Mutational analysis of an antibody Fv designed against ADP-ribosylation/crystallin J1

The target is ADP-ribosylation/crystallin J1 from Herpetosiphon, possibly a single domain of that protein. The site addressed by the antibody Fv consists mostly of loops, with smaller contributions from helix and strand.

Target sequence: MNNNTPASSQICPICNQPVQPMPRYPRYVCVDCRALAVDQHGRQVEFFNTGFLGTGCAGSYRDDQSDYPSDQCWINGQRCTAREARFGGIVIEVAAHE

Starting design: VH: QVQLVQSGAEVKKPGASVKVSCKASGFTFTDTIIHWVRQAPGQRLEWMGWINPKVGVTIYDAKFQGRVTITRDTSASTAYMELSSLRSEDTAVYYCARRESKEVEPDVWGQGTLVTVSS VL: DIVMTQSPDSLAVSLGERATINCKSSQSLFLSVDQKDSLAWYQQKPGQPPKLLIYWASTRESGVPDRFSGSGSGTDFTLTISSLQAEDVAVYYCKQSELYSTFGGGTKVEIK

Predicted structure:
């Protein structure tokens, strides 16, 4: 640890492995867990930006690339929400407890 | 021919574990979801969980969470259901069922495996 | 947890007459992604695995006779056998399907 601010650690809420701290996305899931995302029926889904500068978030089914019209997915039974990340890309976070 | 063939009947003592196999043939195993359902004598059907064999992701009903483990061997096109800490009320016929990933309900069922738990 | 309640528990119907089975869920089964109700009907005869009859509340599975029909939406669903045949003697189950699945308690249909 060699920065000027108090160190914080962050883990993937699915697999508990260390991830790069992102205070804006406190519940984001790691790349490996993101690859396990499924819809409500267990069919694999993925999310991507729709815009030129990494804006927008759209889902598709991995097996046939058809439209998945939802930002909700499940990873190991945990409900997650996908959205565009600030400065581009997609982030998937475990949903806030209801 | 599309089918699921399950392992044979088992007799177990309380506290033991049982592992039932479900071998798929006639379809692409990894394009499906495999469900497990049981039925105690004279009782309703009881859903236990499913596995997506392509990725190994599972979902279990809360009633069985902590005691059930569903796995698969994709090279053998076989799913497995293991139930631990068996009790007499776990005596049931255990079914596997396949659902094509793009469909909503299982359409092919295994023949069932009777598991008897008695002291 | 979604609770599935079937009624009646048993039903006796004369050959050729209409059989009606009801299923009620504790919450709406409408799925916004699919734009359909995730309700299915199964038939089970003694010693056999269940057989799918109806899915998406009203869509008949291939090979199922057209005397079987499903109706309803939201929380209230019905399976109708328009003209009961001898081979229709069985237990019928409704089932909801989302991430988790739940069967109803079953309805035994007999010849009167």
């Amino acid at each position: 640890m060699n920065n000027n601010t108090p160190a914080s650690s962050q883990i993937c809420p699915i697999c508990n492995q260390p991830v790069q701290p992102m205070p804006r996305y406190p519940r984001y899931v790691c790349v490996d867990c993101r690859a396990l995302a499924v819809d409500q029926h267990g069919r694999q889904v993925e999310f991507f930006n729709t815009g030129f500068l990494g804006t927008g978030c759209a889902g598709s089914y991995r097996d046939d690339q058809s439209d998945y019209p939802s930002d909700q997915c499940w990873i190991n039974g945990q409900r997650c929400t996908a959205r565009e990340a600030r400065f581009g890309g997609i982030v998937i976070e475990v949903a806030a407890h209801e | 021919q599309v089918q699921l063939v399950q392992s044979g009947a088992e007799v177990k003592k309380p506290g033991a574990s049982v592992k039932v196999s479900c071998k798929a043939s006639g379809f692409t195993f990894t394009d499906t979801i495999i469900h497990w359902v049981r039925q105690a004598p004279g009782q309703r059907l009881e859903w236990m969980g499913w596995i997506n064999p392509k990725v190994g992701v599972t979902i279990y009903d809360a009633k069985f969470q902590g005691r059930v483990t569903i796995t698969r061997d994709t090279s053998a096109s076989t799913a497995y259901m293991e139930l631990s800490s068996l009790r007499s009320e776990d005596t049931a016929v255990y079914y596997c069922a396949r659902r094509e990933s793009k469909e909503v309900e299982p359409d092919v069922w295994g023949q069932g495996t009777l598991v008897t738990v008695s002291s | 947890d979604i609770v599935m309640t079937q009624s009646p528990d048993s039903l006796a119907v004369s050959l050729g007459e209409r059989a009606t089975i009801n299923c009620k869920s504790s919450q709406s089964l409408f799925l916004s992604v699919d734009q359909k109700d995730s309700l299915a009907w199964y038939q089970q005869k003694p010693g056999q695995p269940p057989k799918l009859l109806i899915y998406w509340a009203s869509t008949r599975e291939s090979g199922v006779p057209d005397r079987f029909s499903g109706s309803g939406s939201g929380t209230d669903f019905t399976l109708t056998i328009s003209s009961l045949q001898a081979e229709d003697v069985a237990v019928y189950y409704c089932k909801q399907s989302e991430l988790y699945s739940t069967f109803g308690g079953g309805t035994k249909v007999e010849i009167k």

All structures and outcomes are computed, and none has been confirmed by experiment. Numbering is sequential along each chain. Binder residues are marked heavy-chain or light-chain, and unmarked residues belong to the target. Each round mutates the incumbent, the best design so far, and is compared with it.

1. Heavy-chain p.Val57Phe enlarges a CDR-H2 residue that rests against Leu36. For binding to the target, the mutation is predicted to be harmful, and it is discarded. The ring meets Val38, Ile75 and Asn76 instead of Leu36, suggesting that it is too large for the valine's place and that its new contacts do not compensate.

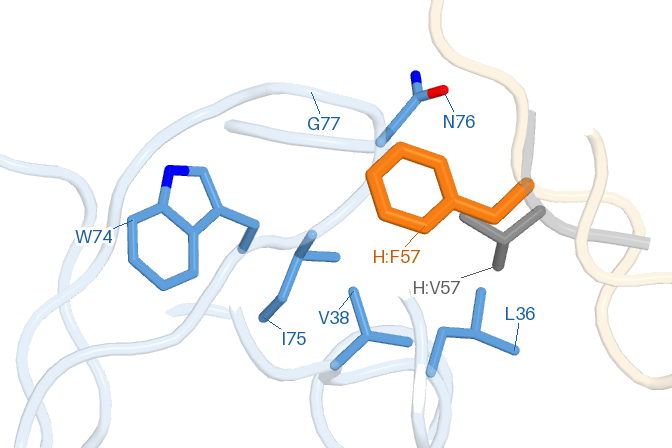
Heavy-chain p.Val57Phe near Leu36, Val38, Ile75 and Asn76, with the old side chain gray, the new one orange and target residues blue. Throughout, dashed lines are the polar contacts of just the one model drawn; the text follows the consensus of the predictions, so the two can differ.

2. Light-chain p.Glu98Asp shortens a CDR-L3 residue that hydrogen-bonds to Gln40 and packs against it. The mutant should bind more avidly than the incumbent, which it replaces. Aspartate keeps the hydrogen bond, although the packing is absent in this model. A shorter, less flexible side chain may hold that bond at lower entropic cost.

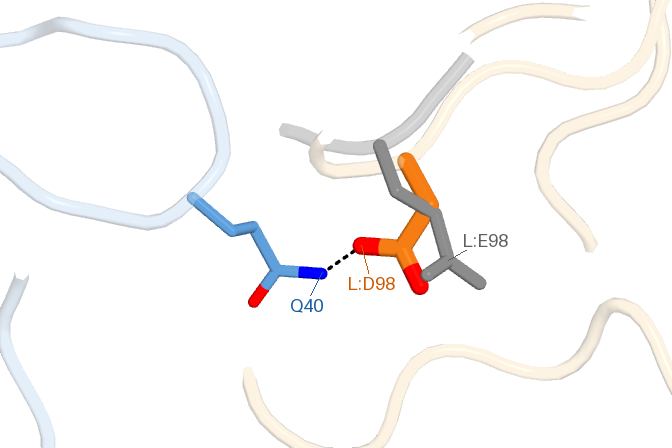
Light-chain p.Glu98Asp beside Gln40.

3. Heavy-chain p.Val55Ile extends a CDR-H2 residue lying against Leu36 and Gln44 in the incumbent. Adding it should make binding tighter, and it is carried forward. Isoleucine has the same partners, so its extra carbon probably fills the space between them more completely while preserving the branched, nonpolar shape.

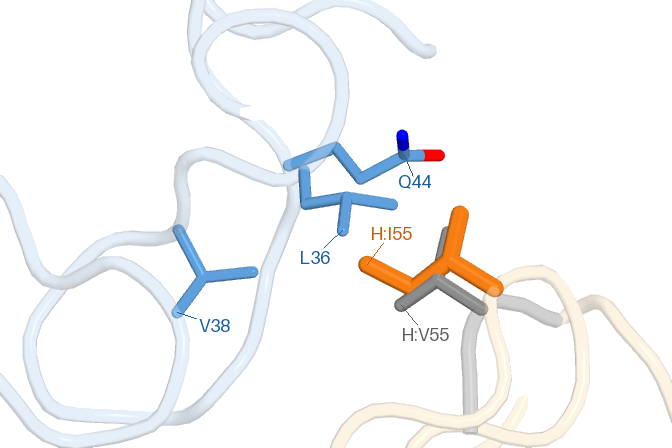
Heavy-chain p.Val55Ile with Leu36, Val38 and Gln44.

4. Heavy-chain p.Arg99Gln + light-chain p.Asp34His alters two neighbours of His41. The CDR-H3 arginine packs against it and hydrogen-bonds to its backbone, while the CDR-L1 aspartate also hydrogen-bonds to it. The pair is predicted to benefit binding, and both enter the incumbent. Glutamine keeps only the backbone bond, and the new histidine merely grazes Asp39, His41 and Tyr61. However, His41 gains packing from heavy-chain Val104 and hydrogen bonds from light-chain Ser38 and the backbone of light-chain Ser97, while light-chain Leu99 stops packing against Gln40. His41 appears to settle more snugly between the chains, although neither mutation can be credited alone.

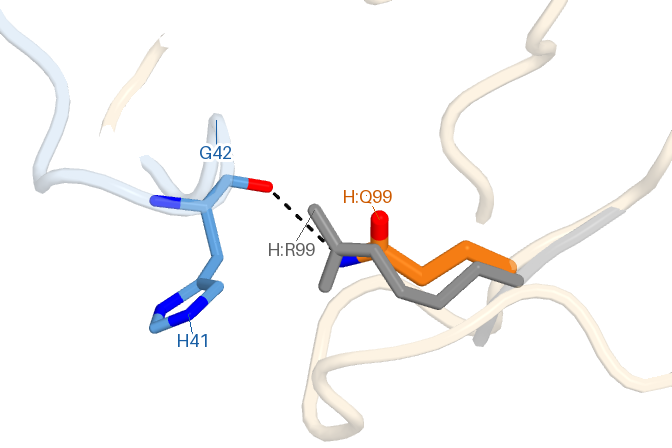
Heavy-chain p.Arg99Gln beside His41 and Gly42.

5. Heavy-chain p.Lys54Pro + p.Ile55Ala changes a lysine that only brushes Gln44 and the isoleucine that contacts Leu36 and Gln44. This binder should bind far less avidly than the incumbent and is set aside. Proline remains marginal to the interface, and alanine reaches Gln44 but not Leu36. Lost hydrophobic contact, a backbone constrained by proline, or both could be responsible.

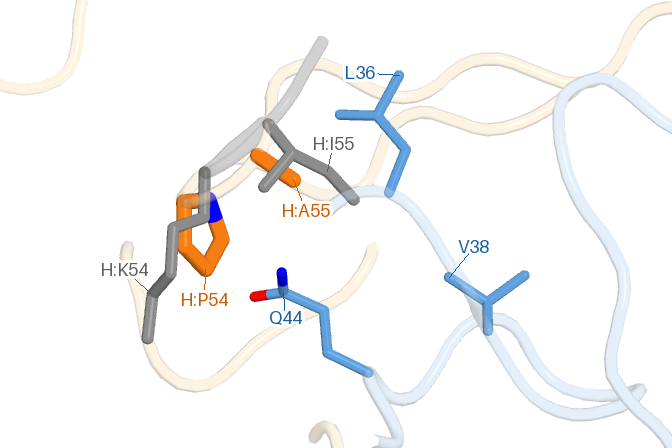
Heavy-chain p.Lys54Pro + p.Ile55Ala with Leu36, Val38 and Gln44.

6. Heavy-chain p.Glu105Asp + light-chain p.Ser38Gly changes a glutamate with no persistent target contact and a serine that hydrogen-bonds to His41. Adding the pair should make binding weaker, so the incumbent stands. Neither new residue holds a contact, and the backbone bond between light-chain Leu99 and Gln40 disappears amid shifts in nearby packing. Removal of the serine hydroxyl is a plausible cause, but it is not tested separately.

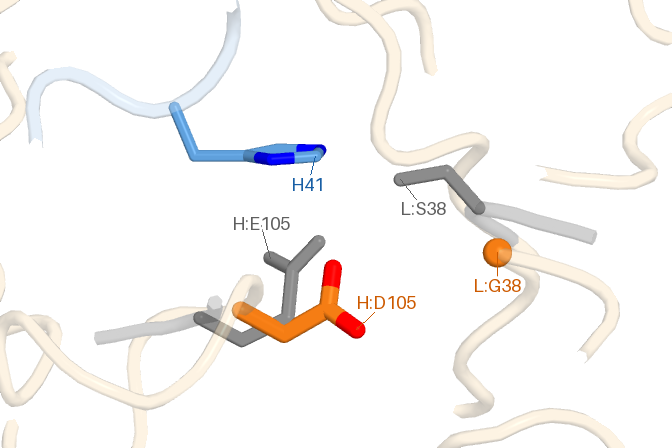
Heavy-chain p.Glu105Asp + light-chain p.Ser38Gly, shown with His41.

7. Heavy-chain p.Ile55Val + p.Gln99Arg restores the starting residues at positions contacting Leu36 and Gln44, and the His41 backbone, respectively. The combination is predicted to be very harmful to binding and is rejected. Valine keeps the same partners and arginine again packs against His41, but the hydrogen bonds from light-chain Ser38 to His41 and from light-chain Leu99 to Gln40 are lost. Arginine may crowd this target loop, adding to the cost of valine implied by round 3.

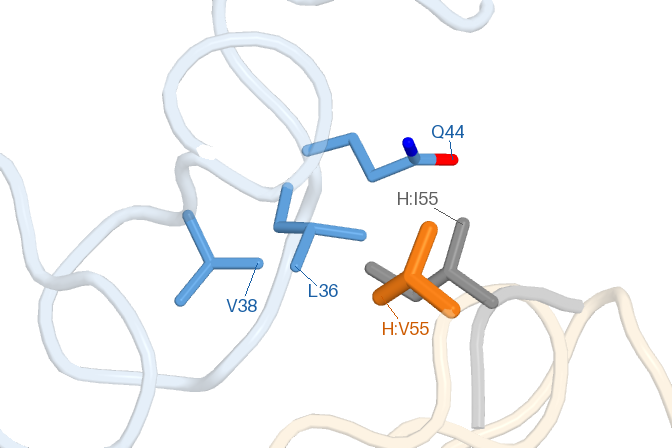
Heavy-chain p.Ile55Val with Leu36, Val38 and Gln44.

8. Light-chain p.Ser97Ala removes the hydroxyl from a CDR-L3 residue whose backbone hydrogen-bonds to His41. The mutant should bind about as avidly as the incumbent, which is retained. Alanine makes the same bond, as expected of a main-chain interaction, so the hydroxyl appears dispensable.

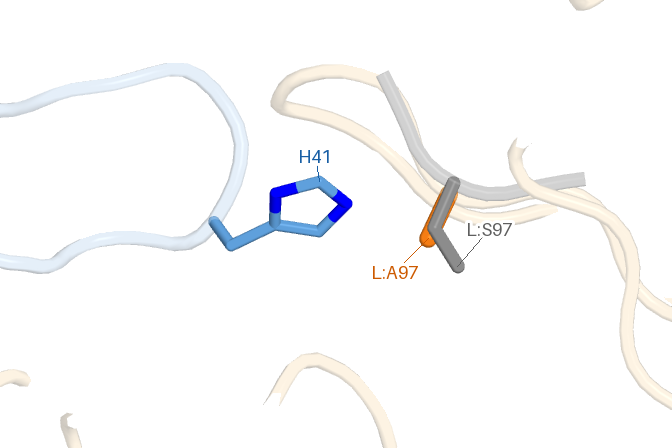
Light-chain p.Ser97Ala beside His41.

9. Light-chain p.Tyr100Arg replaces a CDR-L3 residue that only skims Gly77. Adding it should leave binding essentially no different, and it is not adopted. Arginine is equally peripheral, and light-chain Leu99 loses contact with Gly77 at no evident cost. This position probably lies too far toward the rim for its chemistry to matter much.

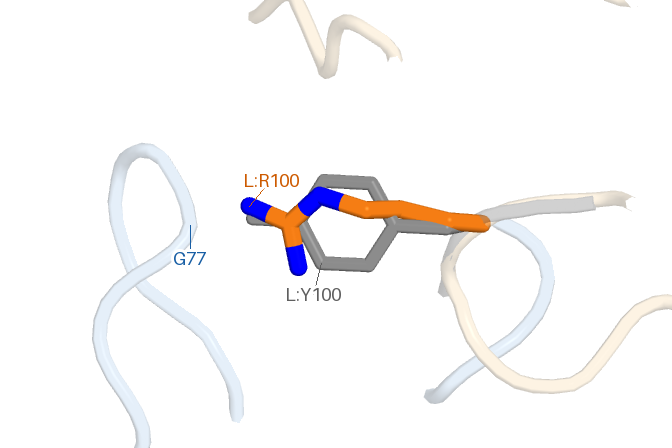
Light-chain p.Tyr100Arg near Gly77.

10. Light-chain p.Val33Lys introduces a charge at a CDR-L1 position packed against Tyr68 and Pro69. It is predicted to harm binding and is dropped. Lysine contacts Pro69 and Ser70 but leaves Tyr68. The two rings offer a largely nonpolar surface that a compact valine presumably covers better than a long, flexible chain.

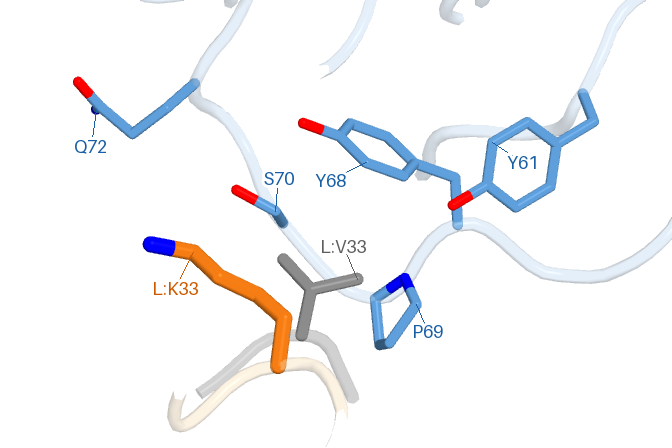
Light-chain p.Val33Lys with Tyr68, Pro69 and Ser70.

11. Heavy-chain p.Ile33Ser + p.Ile59Phe replaces a CDR-H1 isoleucine lying against Gly42 and a CDR-H2 isoleucine at the fringe of Asn76 and Gly77. This binder should bind far less avidly, and the incumbent is kept. Serine makes only glancing contact with His41 and Gly42. Phenylalanine packs against Gly77, while light-chain Leu99 loses that contact and light-chain Asp98 loses the packing it has in the incumbent against Gln40. Either uncovering Gly42 or crowding CDR-L3 could explain the decline.

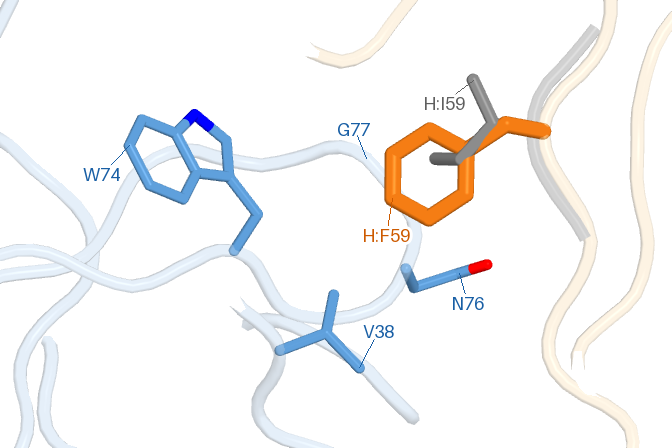
Heavy-chain p.Ile59Phe with Val38, Trp74, Asn76 and Gly77.

12. Heavy-chain p.Ser101Asp places an acid at a CDR-H3 position in slight contact with Arg43 and Asp63. Adding it should make binding much weaker, and it is discarded. The new carboxylate sits close to that of Asp63, making repulsion the likely cause. Even a marginal position can thus be sensitive to charge.

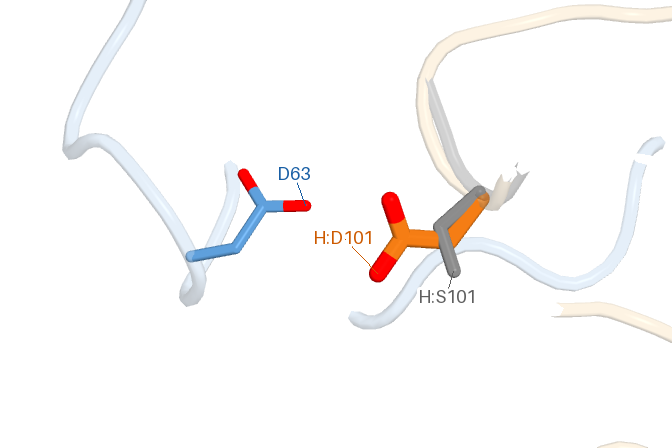
Heavy-chain p.Ser101Asp near Asp63.

13. Light-chain p.Val33Leu puts a larger hydrophobic residue where valine meets Tyr68 and Pro69. The predicted effect on binding is harmful, so valine stays. Leucine touches the same residues, and the contacts therefore do not explain the result. Together with round 10, it suggests a preference for a short, branched side chain.

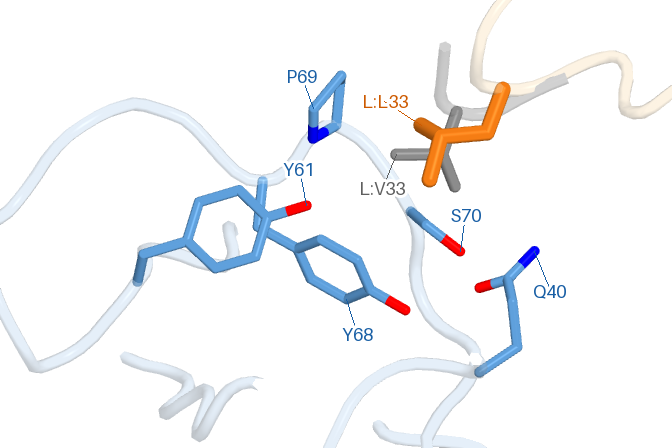
Light-chain p.Val33Leu with Tyr61, Tyr68, Pro69 and Ser70.

14. Heavy-chain p.Ile55Asn substitutes a polar amide for the isoleucine against Leu36 and Gln44. The mutant should bind far less avidly than the incumbent and is rejected. Its position on the target cannot be modelled reliably, so no new contacts can be assigned. A need for nonpolar bulk here would fit this result and those with valine and alanine.

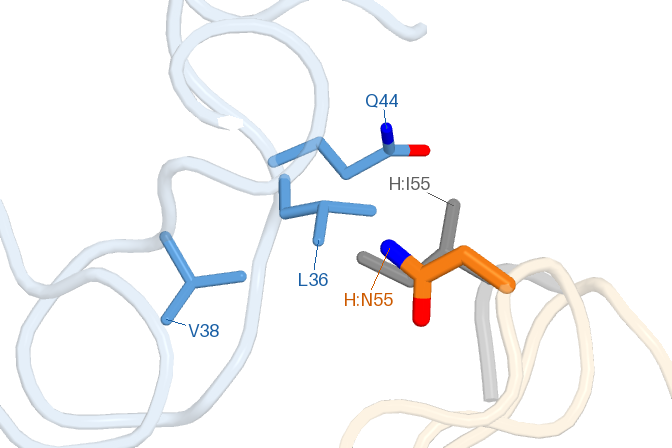
Heavy-chain p.Ile55Asn laid onto the incumbent's pose, with Leu36, Val38 and Gln44.

15. Light-chain p.Ser97Lys lengthens and charges the residue whose backbone bonds to His41. Adding it should make binding much weaker, and the incumbent is unchanged. Lysine packs against His41, but the backbone bond disappears, as do the hydrogen bonds from light-chain Ser38 to His41 and from light-chain Leu99 to Gln40. Since alanine is tolerated, the likely problem is bulk or charge in a confined space.

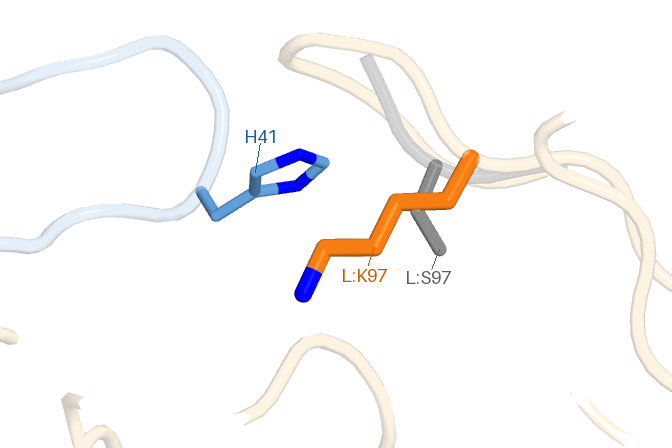
Light-chain p.Ser97Lys beside His41.

16. Heavy-chain p.Lys102Asn neutralises a CDR-H3 lysine that packs against Arg43 and Asp64, forming a salt bridge with the latter despite the nearby positive charge of Arg43. The mutation is predicted to harm binding and is not kept. Asparagine contacts only Arg43, which suggests that reaching Asp64 is worth more than relieving the repulsion.

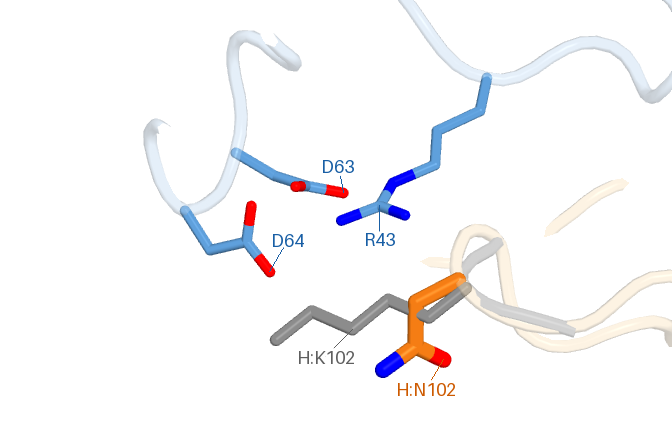
Heavy-chain p.Lys102Asn with Arg43, Asp63 and Asp64.

The best design is the incumbent established in round 4, carrying heavy-chain p.Val55Ile + p.Arg99Gln and light-chain p.Asp34His + p.Glu98Asp. Its interface is modelled with confidence, and it is predicted to bind far better than the starting design.

Final design: VH: QVQLVQSGAEVKKPGASVKVSCKASGFTFTDTIIHWVRQAPGQRLEWMGWINPKIGVTIYDAKFQGRVTITRDTSASTAYMELSSLRSEDTAVYYCARQESKEVEPDVWGQGTLVTVSS VL: DIVMTQSPDSLAVSLGERATINCKSSQSLFLSVHQKDSLAWYQQKPGQPPKLLIYWASTRESGVPDRFSGSGSGTDFTLTISSLQAEDVAVYYCKQSDLYSTFGGGTKVEIK

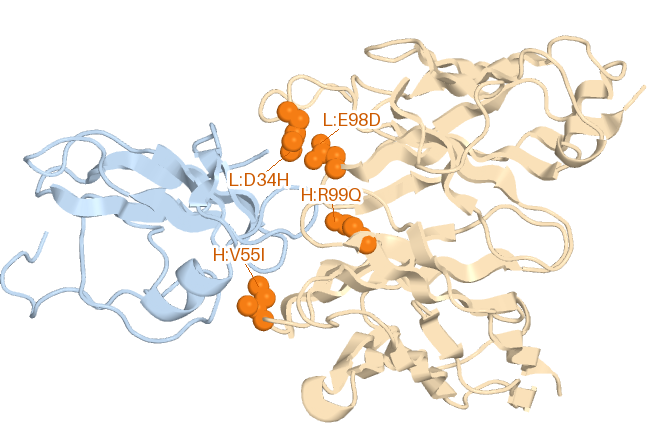
The final complex, with the target pale blue, the binder pale orange and side chains that differ from the start as orange spheres.

The predictions favor a binder that closely surrounds the target loop from Gln40 to Gly42. His41 takes hydrogen bonds from light-chain Ser38 and the light-chain Ser97 backbone, and is flanked by heavy-chain Val104 and light-chain Trp56. Its backbone bonds to heavy-chain Gln99, favored in combination with light-chain His34. Light-chain position 97 should stay small, as serine or alanine. Gln40 prefers aspartate to glutamate at light-chain position 98 and pairs with the light-chain Leu99 backbone. Gly42 is covered by heavy-chain Ile33 and Trp50 and hydrogen-bonded by heavy-chain Asn52, although their individual contributions are untested.

Around this centre, the models favor branched nonpolar residues of the appropriate size: heavy-chain Ile55 and Val57 against Leu36, and light-chain Val33 against Tyr68 and Pro69. Heavy-chain Lys102 supplies the reach and charge for Asp64, while light-chain position 100 accepts tyrosine or arginine. The predictions disfavor an acid beside Asp63, a polar residue at heavy-chain position 55, long basic side chains crowding His41, and enlargement of either heavy-chain Val57 or light-chain Val33.